We start with a 91-residue minibinder that rests a helix and an edge strand against its target, a DUF3598 domain-containing protein from Sorangium cellulosum.

Here is the target: MPPTCELIPIRFYFHCGWAIQVDPSFESELLYGGETLRMFDPGERREVSLSSMIYRRHDGAPFTAKEVLDTFPPHEMSGLRYEHEEGQVAGAALWMHGESDDEPEPCWVLMAIMVCPEAGRLARCTIVCKEESDRDWAVDTWRSITRTPPPVQLGPGPATS

And here is the starting binder: MSADELTPLRAAALSAFLGSGGSPYVARARRRPRSDDEDEIDYELRLPDGRTVTATRRRRGDRIVLTARDGDDRLTIVKEANEPPVATDDR

Structure prediction before any mutation:
């Protein structure tokens, strides 16, 4: 049996030129007037939420990766921390147990961000899993976030690279 | 010598806008529908420094605007239809 099954990851394209890869069984929806792309498997055991924006400083200078990554995820929160750098993209993530006194079923959360300072863009990625063993999958999914030209535009405006 | 960095207001407001209603900075939210095509959410944001400020998120059709203010420190986030949201500070 091949070590990677015949699954071909699917790519969801989102505003600001962001793209993310998930398993082919995932479905998607746009929430809150298109502000958030929610992706989930049919059993809703794994959920990915992606939000993005442009940040323009009043002085016209681009924001820095350090400026954003130093504030998110917050340093005082406990968990396993991950970093990412590839090309023009940098990111940080925190994997933590999502405990709640009111929630009987445990969950695990990757609180992550990805920034592209050259383009003035940032994306928040929140991944919620039911199993602690989903950690490597969650980190790999967050790290799959890129700013790439989409193949063919699906809407009125062309994507840019 | 001052390096620009995110202020507590800007961090809270960005998180509130991006957090899909689950932001730890939002202590309270009050939604006020105005019409079929318009609503408004008043957020009470608990800043990282412990203070509380108000931010207002208004939707008119496909356009969303969030405004947050703490004295002279201001952040505005505008989402137009089919456009990415744009955050602009005023300092």
């Amino acid at each position: 049996m091949p070590p990677t099954c015949e699954l071909i990851p699917i790519r969801f394209y989102f505003h600001c030129g962001w793209a993310i890869q998930v398993d082919p069984s995932f479905e998607s929806e746009l929430l809150y007037g298109g502000e958030t792309l929610r992706m989930f498997d049919p059993g809703e055991r794994r959920e990915v939420s992606l939000s993005s924006m442009i940040y323009r400083r009043h002085d016209g200078a681009p924001f820095t990766a350090k400026e954003v990554l130093d504030t998110f995820p917050p340093h005082e929160m406990s968990g396993l921390r991950y970093e990412h750098e590839e090309g023009q993209v940098a990111g940080a993530a925190l994997w933590m147990h999502g405990e709640s006194d009111d929630e009987p079923e445990p969950c695990w959360v990757l609180m992550a961000i990805m920034v592209c300072p050259e383009a003035g863009r940032l994306a928040r990625c929140t991944i919620v899993c039911k199993e602690e063993s989903d950690r490597d999958w969650a980190v790999d999914t967050w790290r799959s976030i890129t700013r790439t030209p989409p193949p063919v535009q699906l809407g009125p405006g062309p994507a840019t690279s | 010598m001052s390096a620009d960095e995110l202020t507590p207001l800007r961090a809270a407001a960005l998180s509130a806008f991006l957090g899909s209603g689950g932001s730890p900075y939002v202590a309270r939210a009050r939604r006020r529908p105005r019409s079929d095509d318009e609503d408004e959410i008043d957020y009470e944001l608990r800043l990282p420094d412990g203070r509380t400020v108000t931010a207002t998120r208004r939707r008119r059709g496909d356009r969303i605007v969030l405004t947050a203010r703490d004295g002279d420190d201001r952040l505005t986030i505008v989402k137009e239809a089919n456009e990415p949201p744009v955050a602009t500070d005023d300092r």

Nothing here is measured: every structure and every effect on binding is computed.

On the binder's first helix, L14, F17 and L18 gather around target M53, while S15 hydrogen-bonds to target R124. Near the binder's far end, P85 and A87 pair their backbones with the target strand carrying I54 and R56. Binder D4 and D89 add polar contacts to the target loop at R57 and H58. We compare each variant with the best design so far, which we call the baseline.

## Variant 1: S15P and L18S

The binder bearing S15P and L18S is predicted to fall far short of the baseline, and it cannot be placed reliably. The edits remove the hydroxyl that bonds to target R124 and the leucine covering target S51, S52, M53 and R124. Losing that nonpolar cover is a plausible cause, though the edits come together.

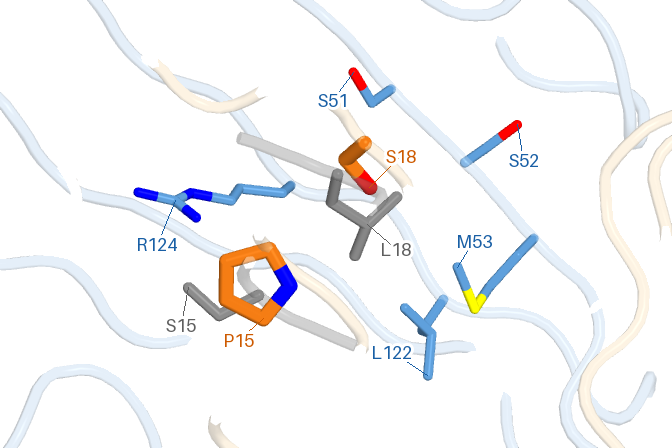
S15P and L18S are overlaid on the earlier pose near target M53 and R124, with old side chains gray, new ones orange and target residues blue. Dashes in these pictures mark polar contacts in a single prediction; some don't hold up in repeat predictions, and the text doesn't count them.

## Variant 2: G19M, I64T and A81P

With G19M, I64T and A81P in place, predicted binding rises. On the helix, glycine only grazes target R124, whereas methionine lies against both M111 and R124. Binder T64, on a strand, largely lets go of target E35, and loop position 81 makes no lasting contact either way. The added packing may explain the gain, but no edit is isolated. We carry all three forward.

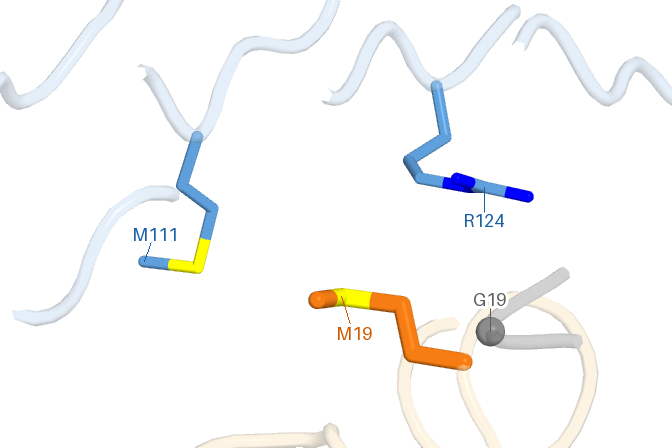
G19M is shown beside target M111 and R124.

## Variant 3: T64H and A87Q

With T64H and A87Q, the binder is expected to bind far less tightly, and no dependable arrangement emerges. Binder T64 hardly reaches target E35, but A87 pairs with the backbone of target I54 and R56 and touches Y55. A longer side chain may disturb that pairing, although the histidine could also contribute.

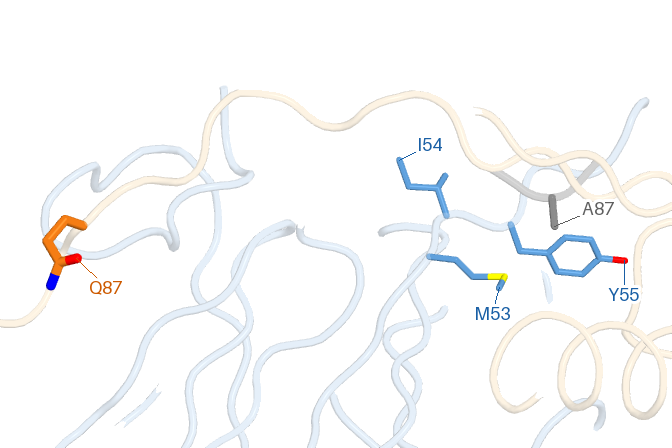
A87Q is overlaid on the earlier pose beside target M53, I54 and Y55.

## Variant 4: A87W

In the A87W variant, modelled recognition of the target is far poorer. This time the strand alanine changes alone, and that is enough to leave the docking uncertain. Paired backbones must sit close together, so there is probably too little room for tryptophan beside target Y55.

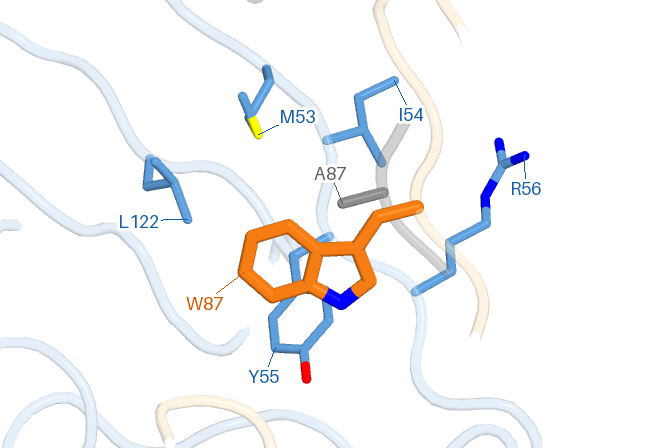
A87W is overlaid on the earlier pose near target I54, Y55, R56 and L122.

## Variant 5: A11Y

We can annotate A11Y as strongly affinity-reducing in the prediction. In the baseline, this helix alanine sits against target F72; with tyrosine, the binder finds no convincing position. An aromatic neighbour might seem inviting, but a large, rigid ring may simply not fit here.

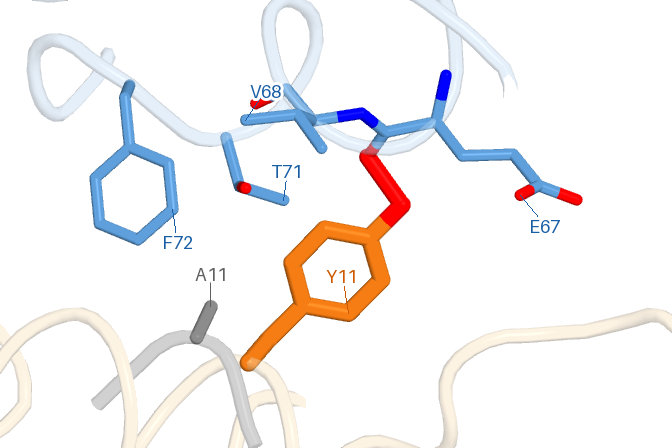
A11Y appears with target E67, V68, T71 and F72.

## Variant 6: A11Y and P24I

The pair A11Y and P24I raises a flag for a possible large loss of predicted affinity. Besides the alanine against target F72, we give up a loop proline nestled among target P74, M77 and M111. The binding geometry is again unresolved. Since the tyrosine does that alone, we learn only that isoleucine fails to rescue it.

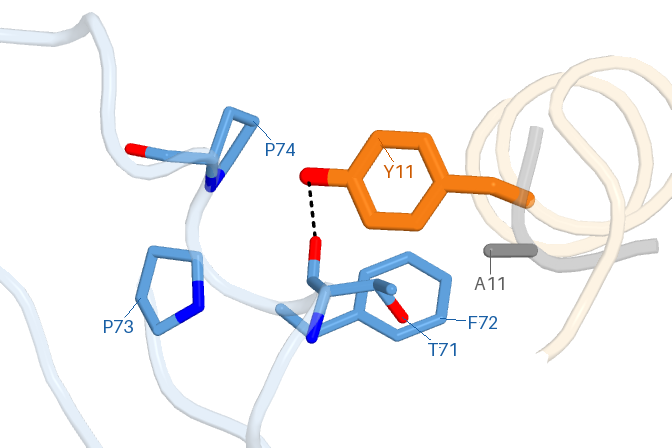
A11Y is shown near target T71, F72, P73 and P74.

## Variant 7: L6R

The binder bearing L6R is predicted to underperform the baseline by a wide margin, with no trustworthy placement. The loop leucine lies against target Y55, E67 and V68, and its backbone hydrogen-bonds to E67. Arginine could in principle pair with that glutamate, but the site appears to need nonpolar packing more.

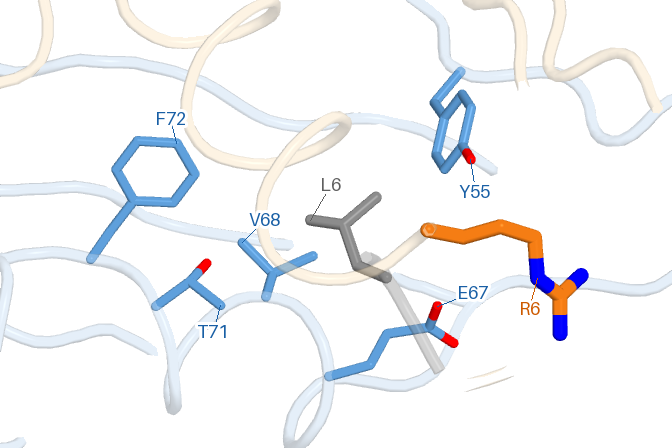
L6R is overlaid on the earlier pose among target Y55, E67 and V68.

## Variant 8: E5A and A11L

With E5A and A11L in place, computed binding rises. Binder loop position 5 touches target E67 before and after, so alanine may relieve repulsion between two acids. Binder L11 gives up alanine's contact with target F72 and only brushes V68 and T71, while binder M19 and P24 now reach F72. We cannot divide the credit, and both edits join the baseline.

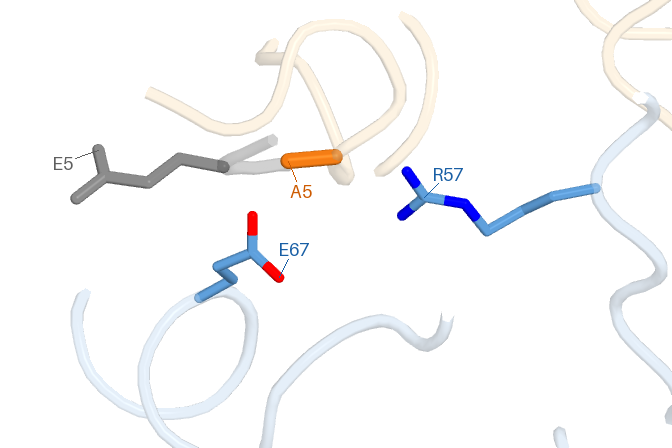
E5A appears beside target R57 and E67.

## Variant 9: R10E and F17I

With R10E and F17I, we expect much weaker binding, and the complex has no well-defined form. In the baseline helix, R10 hydrogen-bonds to target Y55 and F17 leans on target M53. Reversing a charge could be costly, as could trading a broad ring for a branched side chain less suited to helices.

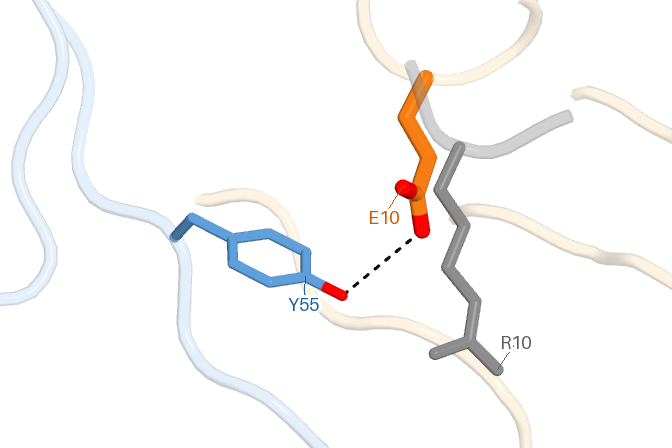
R10E is shown with target Y55.

## Variant 10: M19L

In the M19L variant, predicted recognition is poorer. Leucine keeps the helix in touch with target M111 and R124 but misses F72. Binder P24 also loses target F72 and M111, and binder L18 loses target S51. Methionine's longer, flexible chain seems to fit this patch better than a branched one.

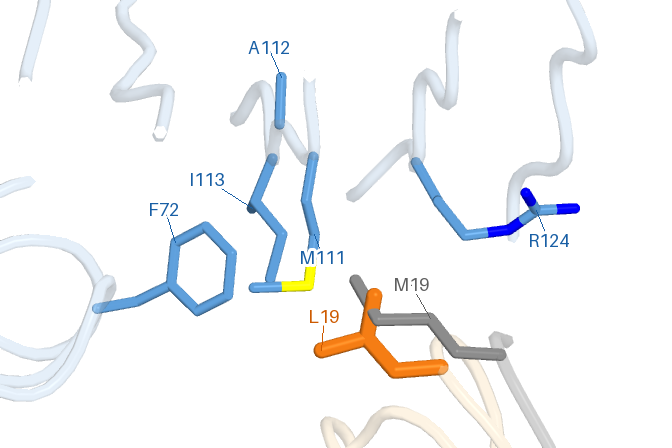
M19L is shown among target F72, M111, I113 and R124.

## Variant 11: S15D

The prediction marks S15D as affinity-enhancing. By now this helix serine only skims target F72, whereas aspartate rests against target R124 and forms a salt bridge with it. That new interaction plausibly outweighs the losses nearby: binder L18's backbone hydrogen bond to R124, and the contacts of binder M19 and P24 with F72. We keep the aspartate.

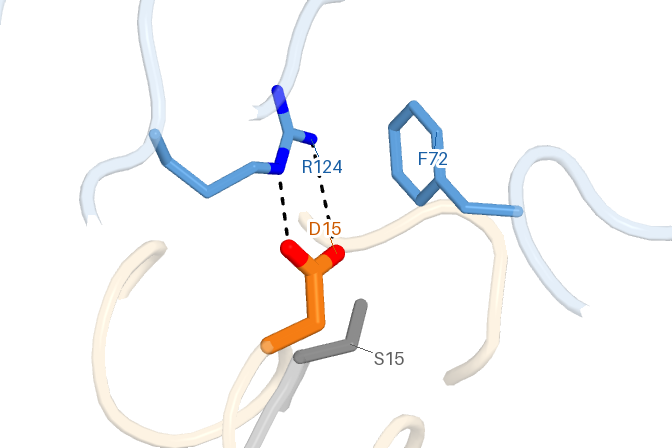
S15D appears with target F72 and R124.

## Variant 12: D15E and P24V

For D15E with P24V, the prediction flags a possible loss of affinity. Glutamate preserves the salt bridge to target R124, but valine holds none of proline's contacts with target P74, M77 and M111. Next door, binder Y25 loses a hydrogen bond to the backbone of target T71. The contacts point toward the loop edit, without clearing the longer acid.

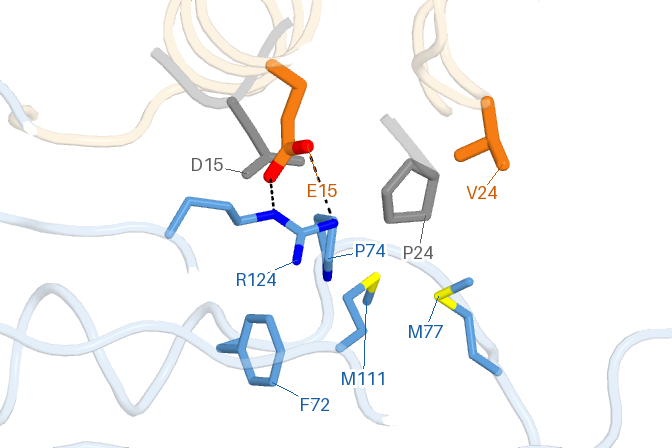
D15E and P24V are shown with target P74, M77, M111 and R124.

## Variant 13: A3D, M19S and A87W

The binder bearing A3D, M19S and A87W fares far worse than the baseline in the prediction, and its position is uncertain. The edits affect a loop residue whose backbone bonds to target R57, the methionine against target R124, and the strand alanine beside target Y55. A87W is already damaging alone, so we cannot judge the other two.

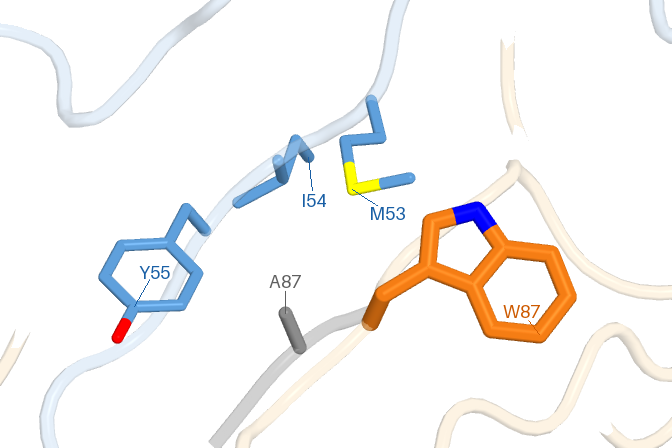
A87W appears beside target M53, I54 and Y55.

## Variant 14: M19Y and P85L

With M19Y and P85L in place, modelled binding falls sharply, and the binder shifts on the target. Position 19 moves from target R124 to S49 and T126. Position 85 leaves target M53 for E35, losing its backbone hydrogen bond to I54. Either larger side chain might drive the move, which undoes part of the strand pairing.

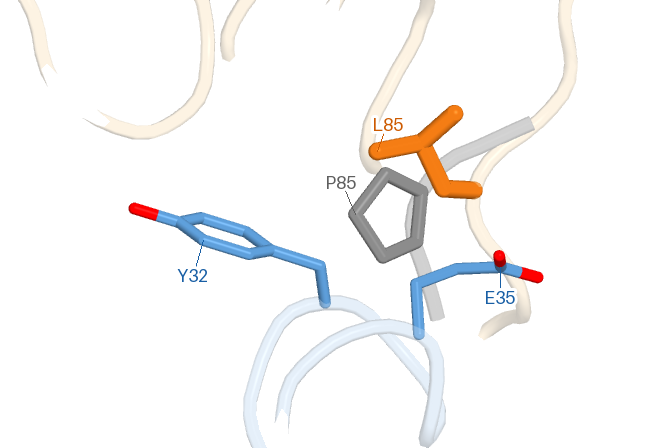
P85L is shown near target Y32 and E35, with the old binder overlaid on the new pose.

## Variant 15: D89F

With D89F, the binder is expected to bind less tightly. The loop aspartate touches target R57 and hydrogen-bonds to both the backbone and side chain of H58. Phenylalanine lies against target Y55 and H58 but cannot make those bonds, and the ring's packing apparently does not repay their loss.

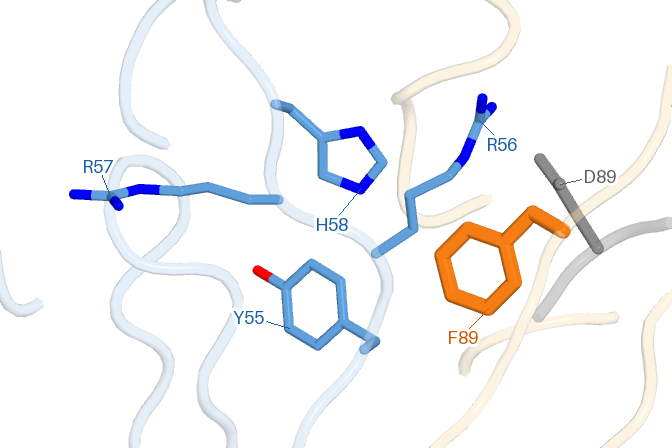
D89F appears alongside target Y55, R56, R57 and H58.

## Variant 16: D15P

In the D15P variant, predicted recognition stays about the same. The salt bridge to target R124 disappears, but proline meets target I113, and binder L14 and L18 gain packing that may compensate. Proline often disrupts helices, so its acceptance here suggests that L18S was the main problem in our first variant, albeit in a different background. The baseline keeps aspartate.

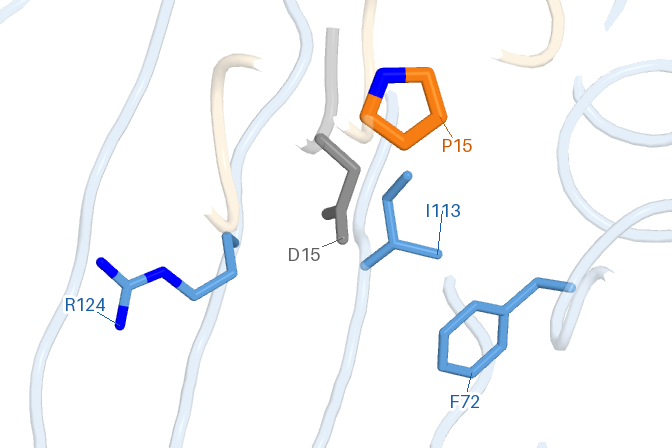
D15P is shown with target F72, I113 and R124.

## Variant 17: L11A and F17Y

Together, L11A and F17Y read as affinity-enhancing in the prediction. Position 11 returns to alanine and still touches target T71. Tyrosine keeps the ring against target M53 while adding packing and a hydrogen bond to E35. Its hydroxyl is an attractive explanation, though neither edit is tested alone. We keep both.

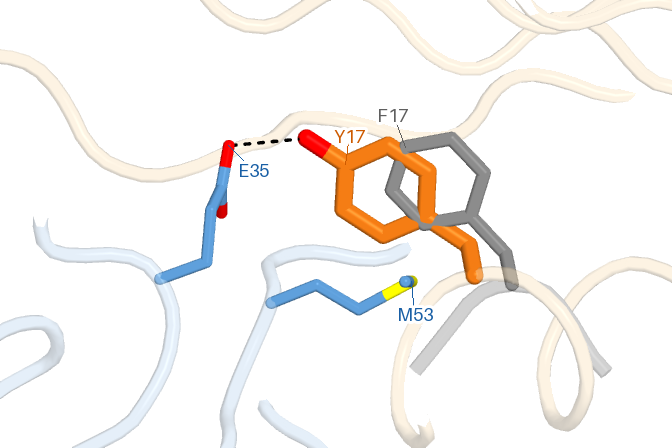
F17Y appears beside target E35 and M53.

## The resulting design

That last variant is our best overall, and it is predicted to bind far better than the start. It carries E5A, S15D, F17Y, G19M, I64T and A81P.

Here is its sequence: MSADALTPLRAAALDAYLMSGGSPYVARARRRPRSDDEDEIDYELRLPDGRTVTATRRRRGDRTVLTARDGDDRLTIVKEPNEPPVATDDR

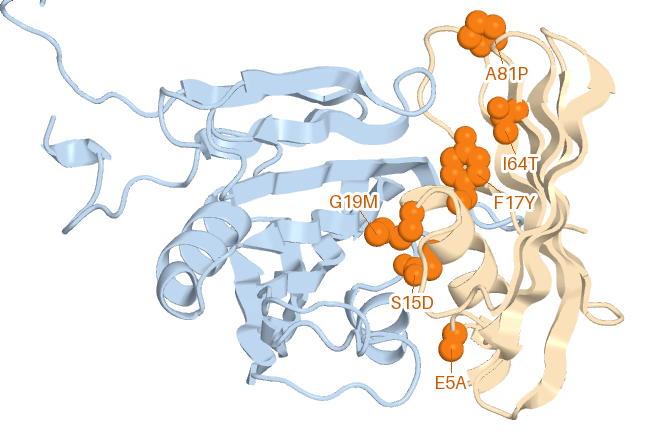
The whole final complex shows the target in pale blue and the binder in pale orange, with side chains that differ from the start as orange spheres.

So what does this target want? The predictions favor a nonpolar helix face over target M53, built from binder L14, L18 and a ring at 17, where tyrosine can also bond to target E35. Beside target R124, they favor methionine at binder position 19 and aspartate at 15, although proline at 15 does about as well. They also favor backbone pairing with target I54 and R56, through binder P85 and a small alanine at 87.

Around that core, the favored binder keeps a nonpolar leucine at 6, proline at 24 and a hydrogen-bonding aspartate at 89, with alanine at 5 facing target E67 and alanine or leucine at 11. The clearest things to avoid, each predicted to weaken binding on its own, are tryptophan at 87, tyrosine at 11, arginine at 6 and, less severely, leucine at 19 and phenylalanine at 89.